Side-chain changes in a minibinder for a flavodoxin-like protein

A surface that mixes oily side chains with charged ones poses an awkward problem: a binder has to cover the nonpolar parts without stranding charges away from water. The target here, a flavodoxin-like domain-containing protein from Campylobacterales, presented such a site, with aromatic and aliphatic residues set among arginines, lysines and aspartates. Nothing was measured at the bench, so every structure and outcome below is a computer prediction.

Target sequence: MKEKTRSRRDFLHLASKMTSVSIAAFSFGCSIKPSIEKNSTKTALLYGTRYGATKDTAQWIAKGAGDNLDILDIETVDLNTIADRYDMFIIGSGVWIDGVHIRMKELLSAKTNQIEPKIIAAFIVCGTTGKDKAGKKRIEGYFDRFFQPLNNRPPRLAYFGGRMNISKLSEKDRKLLENFYRNILKREFKDWDRTDPKAAKSFGAKISQTAIS

Starting binder, 68 residues: DDDDEERREEILFGIIDITVDLLDIFGNDPSEEIINDILAVLVARFGKDVPAKDQRQAIKDIVKWRNE

Co-folded model of the target and the binder:
């Protein structure tokens, strides 16, 4: 009885508690750098995507940063060597039904010491809008899951809307979502697009102005 | 009404996220007692928006989805 009660309390505590950090309003006061000679810095934008919204967002961020970085799909890189091939990383992940992209989590867990000092920014792409207190807390939870292997959060964080493109979904995912829209929402399951090219480009420009140049 | 649609989707995303997090803790083959514990968390959060029977079915659908 007491073990079940304690386990239930721990369970409810974990489910209900998130570290709250305001995402869009937080700025770092890194305004002055030491004198920097003109050297090329090798920067990667490394992303995990399932249906393409995160890929598109990564491309818009890169365009805002000035296209002086390599855009890499986590599915195409060697997790053992990638941290050593670049000086800086921007990391991004979609948040799908099963959470943050598994290969992104694998990289951060396996290569924590090598990659963490090089991460200059991170982003997520998800369905939640973050308009209310519950949505903001959910986004904080996504960041907690993404950065769970790290000692500190990356210095520059953003979240962006995703999209629902039903025709691109796997049959497995489509069936689950159809059931949820019908049974939970009591609403038509239809396409939507909350991606934001302008916000993504602005994030890229801010990263470039404060970290790459 | 896009704001009303987004609000309803936030409820759904909350149900999914909490359920998946708790399945990650308890495993992908939860006993009926574990399912009842997950449901209690969901009902505390969403019971005014979604009937408990529909939330229970969502838990079972997610379990099935993860094991496929």

The variants formed a ranked series. Each step mutated the template, meaning the best design up to that point, and was compared with it.

Step 1 was Ile62Ala, in the binder's third helix, and its predicted effect on affinity was severely detrimental. Ile62 had rested against the target's Phe180, whereas the alanine variant could not be placed reliably on the target. A lone methyl group probably left too little surface to meet that ring. The template kept isoleucine.

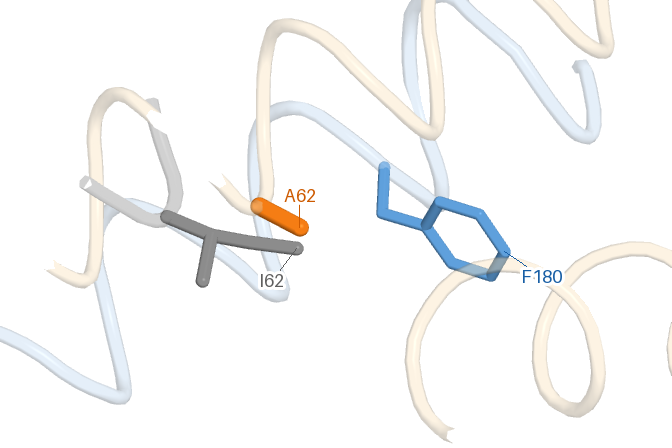
Ile62Ala beside target Phe180, with the old side chain in gray, the new one in orange and the target in blue. Only one of the repeated predictions is pictured each time, with dashes for its possible hydrogen bonds; the text goes by what most predictions agree on, which may be fewer bonds.

In step 2, the Asp37Glu and Ile62Val form of the binder was predicted to grip the target about as tightly. Position 37, in the second helix, made no lasting target contact with either side chain. Valine still touched the target's Phe180, which binder Ile15 now also reached, suggesting that a smaller branched residue could serve at 62. Neither mutation was carried forward.

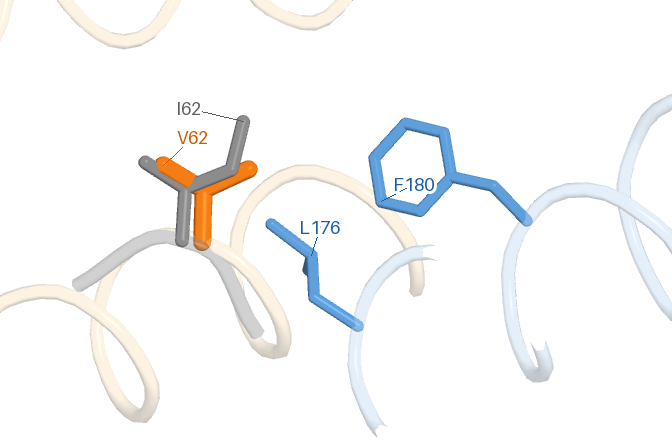
Ile62Val with target Leu176 and Phe180.

Upon Asp54Gly and Trp65Leu in step 3, the complex was predicted to form far less readily. In the third helix, Asp54 had formed a salt bridge with the target's Lys186. Trp65 had lain against target Ile97, Asp98, Lys172 and Leu176 and hydrogen-bonded to Asp173. The variant gave no trustworthy binding arrangement. Losing the charge, losing the ring or loosening the helix with glycine could each have contributed, and both mutations were dropped.

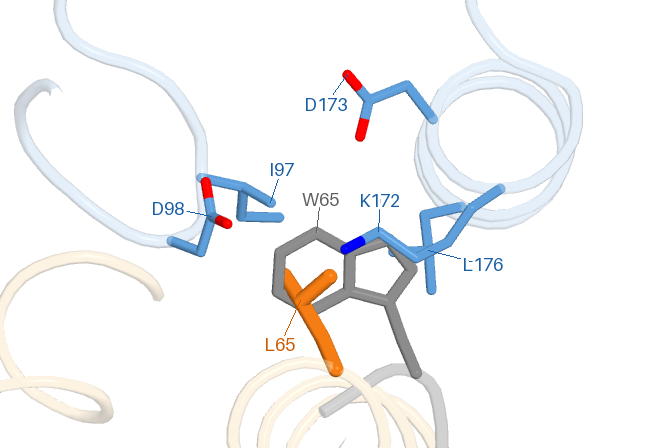
Trp65Leu with target Ile97, Asp98, Lys172, Asp173 and Leu176.

The takeaway for step 4, Leu12Tyr with Asp37Asn, was that predicted binding deteriorated. Leu12, in the first helix, had nestled among the target's Phe180, Tyr181, Ile184 and Leu185. Tyrosine reached Leu177 but gave up Ile184. Since binder position 37 still had no steady partner, the likelier cause was a poor fit of the larger, more polar ring, though this was not isolated. The template stood.

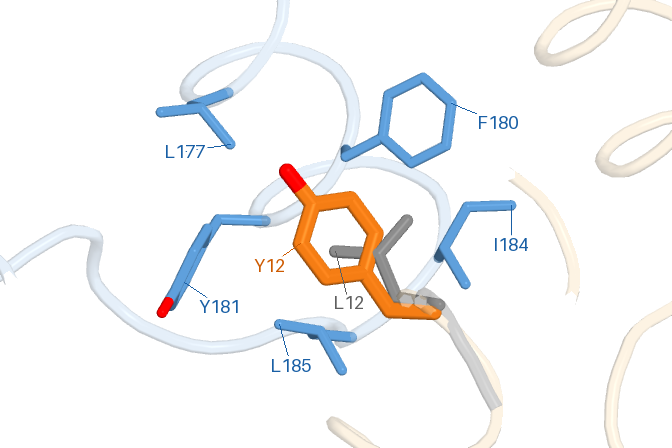
Leu12Tyr among target Leu177, Phe180, Tyr181, Ile184 and Leu185.

Step 5, Ile15Tyr in the first helix, had a detrimental effect on computed affinity. Isoleucine had only grazed the target's Ile184, while tyrosine leaned on Phe180. Nearby, binder Phe13 lost its contact with target Thr128, and binder Asp17 stopped lying against target Arg138 while gaining a salt bridge to Arg145. The added bulk may have unsettled its neighbors, and Ile15 stayed.

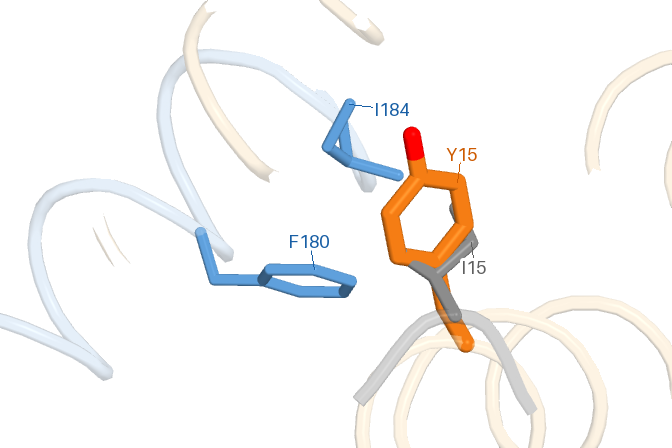
Ile15Tyr with target Phe180 and Ile184.

The Ala58Glu form, in step 6, was expected to hold the target less tightly. Both side chains at this third-helix position touched the target's Phe180 and Ile184. Glutamate thus brought a charge against nonpolar groups, which probably could not repay the cost of shedding its water. Alanine was retained.

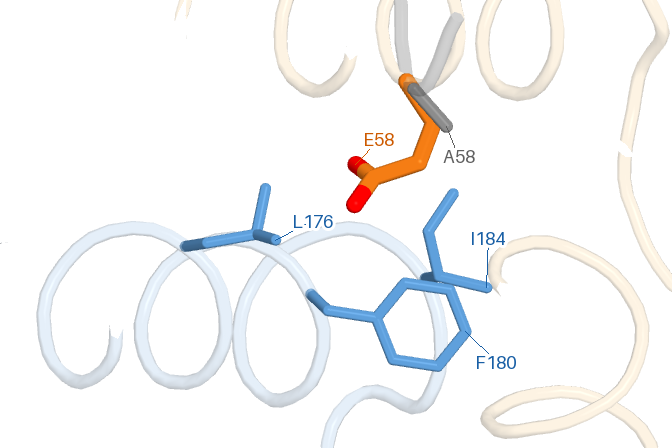
Ala58Glu with target Leu176, Phe180 and Ile184.

Upon Glu9Phe in step 7, the modelled complex formed more readily. Glu9, in the first helix, had hydrogen-bonded to the target's Tyr181 and Trp192 and paired with Arg194. Phenylalanine gave up those bonds and lay against Trp192 and Arg194. Polar bonds at an interface must compete with water, so burying a ring against tryptophan and arginine may have been worth more. This variant became the template.

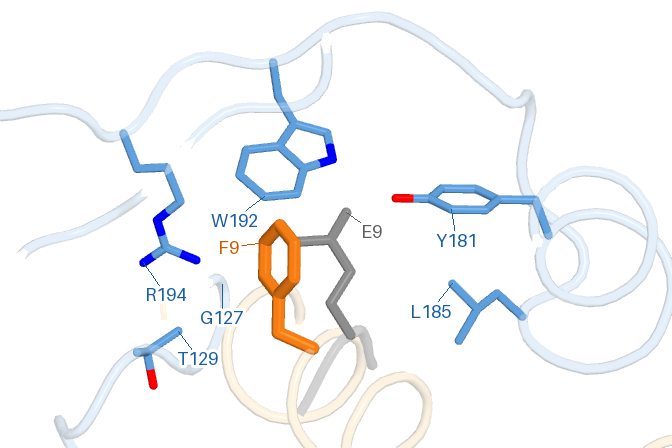
Glu9Phe with target residues including Tyr181, Trp192 and Arg194.

For step 8, Trp65Met, the takeaway was that predicted binding deteriorated sharply. Methionine preserved the contacts with target Ile97, Lys172 and Leu176, including a backbone hydrogen bond to Lys172, but lost the contact with Asp98 and the hydrogen bond to Asp173. A flexible chain apparently could not replace a flat ring bearing a hydrogen-bond donor. The mutation was discarded.

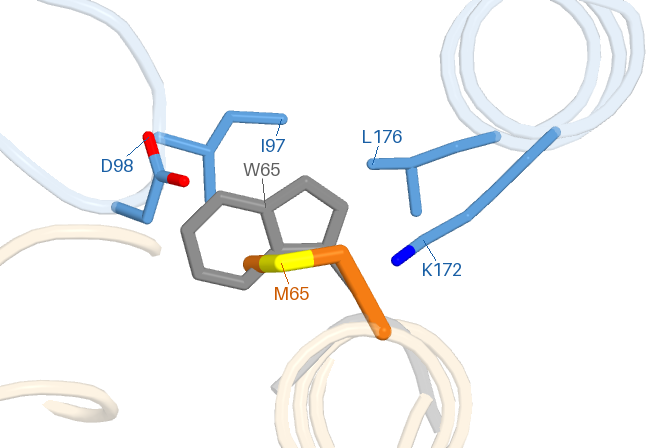
Trp65Met with target Ile97, Asp98, Lys172 and Leu176, the old binder overlaid on the new pose.

In step 9, the expected effect of Leu12Val on affinity was detrimental. Leucine in this template touched the target's Phe180 and Leu185, and valine touched both plus Ile184, so these contacts did not explain the loss. Valine may have filled the space less snugly, and its branching next to the backbone suits helices less well. Leu12 remained.

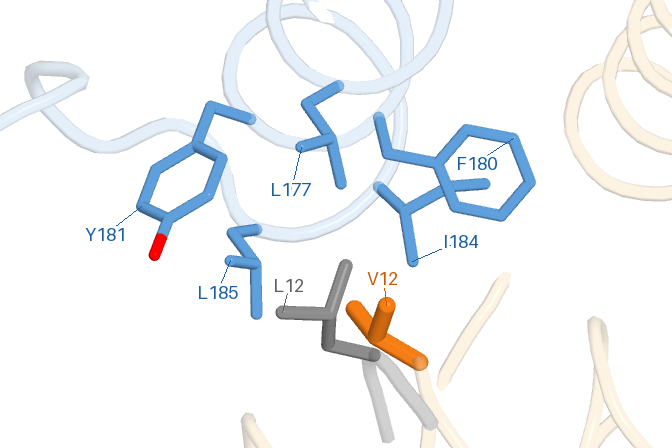
Leu12Val among target Leu177, Phe180, Tyr181, Ile184 and Leu185.

The Asp21Arg form of step 10 was predicted to grip the target more tightly. Asp21, in the first helix, had formed a salt bridge with the target's Arg145, and arginine instead lay against that residue, bringing like charges close. Elsewhere, binder Glu6 gained a salt bridge with target Lys131, and binder Asp17 lost its hydrogen bond to target Tyr142. Arginines can stack despite their charges, but the contacts gave no clear reason for the gain. Arg21 joined Phe9 in the template.

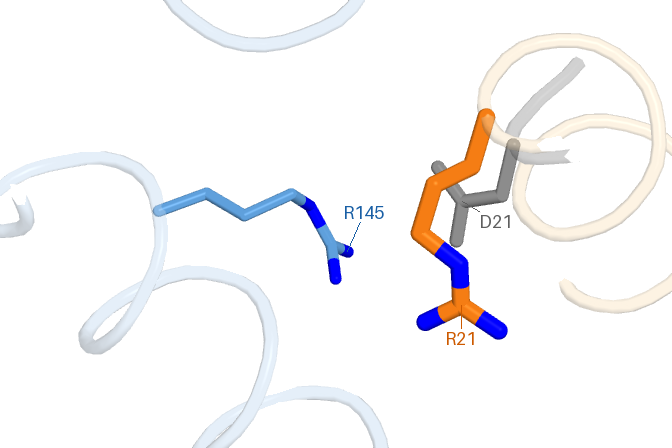
Asp21Arg beside target Arg145.

Upon Ile16Glu in step 11, the complex was expected to form much less readily. Ile16 had reached from the first helix to the target's Ile97 and Phe180, and with glutamate no dependable placement emerged. A carboxylate between those oily side chains was probably too costly to bury. The template was unchanged.

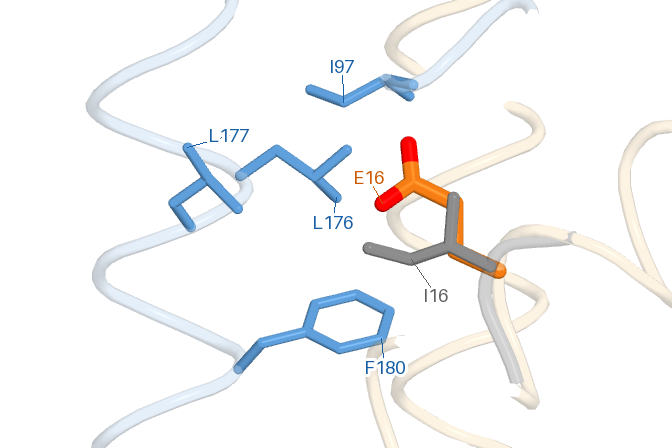
Ile16Glu overlaid on the earlier design's pose, with target Ile97, Leu176, Leu177 and Phe180.

Step 12 combined Phe13Ile and Asp17Asn in the first helix, and the takeaway was a steep fall in predicted binding. Phe13 had touched the target's Gly127 and Trp192, whereas isoleucine met Ile97. Asp17 had rested on target Tyr142 and formed salt bridges with Arg138 and Arg145, while neutral asparagine hydrogen-bonded to the backbone of Trp96 and Ile97. Either the lost charge or the altered shape could have been responsible. Neither mutation was kept.

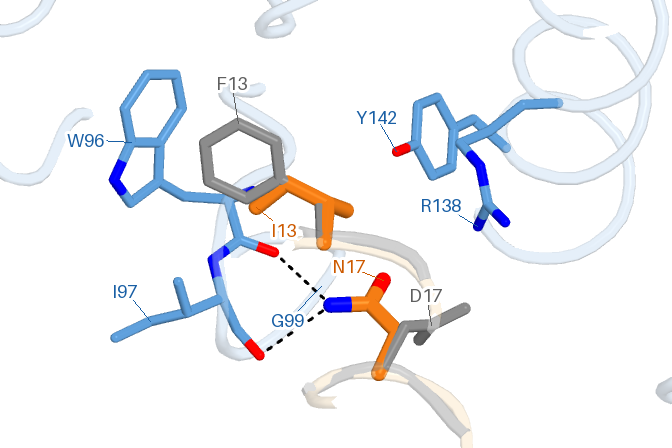
Phe13Ile and Asp17Asn with target Trp96, Ile97, Arg138 and Tyr142, the old binder overlaid on the new pose.

Step 13 paired Phe13Leu with Trp65Tyr, and the computed effect on affinity was beneficial. Leucine kept the contact with target Gly127 and exchanged Trp192 for Thr128 and Arg138. Tyrosine left target Asp98 but held tryptophan's other partners, including the hydrogen bond to Asp173, and added one to Arg50. Its hydroxyl can both donate and accept, which may have suited this pair of opposite charges. The binder also shifted, its Asp4 pairing with target Arg187 and its Arg8 bonding to the backbone of target Ile184 and Leu185. Neither mutation could be credited alone, and both entered the template.

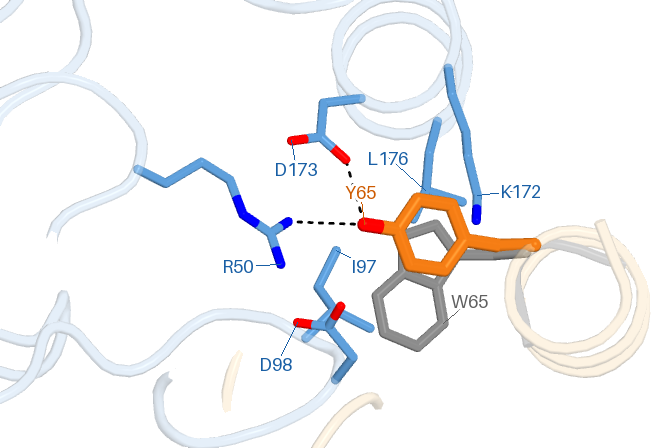
Trp65Tyr with target Arg50, Ile97, Lys172, Asp173 and Leu176, the old binder overlaid on the new pose.

In step 14, the Phe9Leu form was predicted to hold the target less tightly. Phenylalanine had by then settled against the target's Gly127, Leu185 and Trp192, while leucine only brushed Gly127, Leu185 and Arg194. Being nonpolar seemed insufficient here without the ring's reach and broad face. Phe9 stayed.

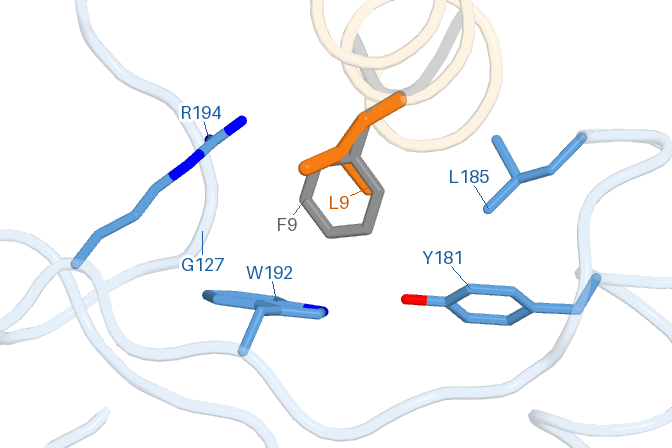
Phe9Leu with target Gly127, Tyr181, Leu185, Trp192 and Arg194.

Upon Glu33Gln in step 15, the modelled complex formed about as readily. Neither side chain at this second-helix position kept any steady contact with the target, so removing the charge presumably mattered little. The mutation was not adopted.

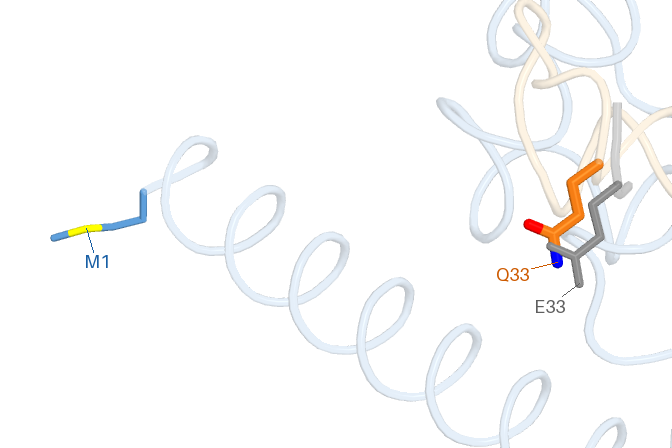
Glu33Gln with target Met1.

The best design overall came from step 13 and carried Glu9Phe, Phe13Leu, Asp21Arg and Trp65Tyr. It was predicted to bind far better than the starting binder, with a confidently modelled interface.

Final sequence: DDDDEERRFEILLGIIDITVRLLDIFGNDPSEEIINDILAVLVARFGKDVPAKDQRQAIKDIVKYRNE

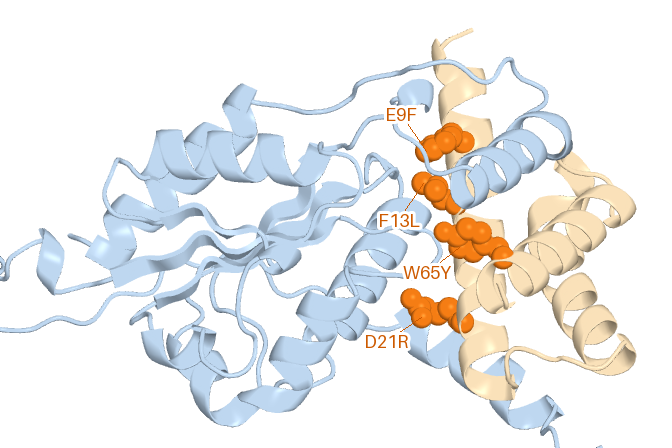
The whole final complex, with the target in pale blue, the binder in pale orange and side chains that differ from the start as orange spheres.

The predictions favored a binder whose first and third helices laid nonpolar side chains over the target's Ile97, Phe180, Ile184 and Leu185. On the binder, that meant leucine at 12, isoleucine at 15 and 16, alanine at 58, and isoleucine or perhaps valine at 62. They also favored phenylalanine at 9, against target Trp192, and a hydrogen-bonding ring at 65, facing target Asp173, with Tyr65 alongside Leu13 faring best. Around this core, binder Glu6, Glu10, Asp17 and Asp54 met the target's positive charges, though none was tested alone, and position 21 preferred arginine to aspartate. The predictions argued against glutamate at 16 or 58, alanine at 62, valine at 12, tyrosine at 15 and probably at 12, and giving up the ring at 9 or 65.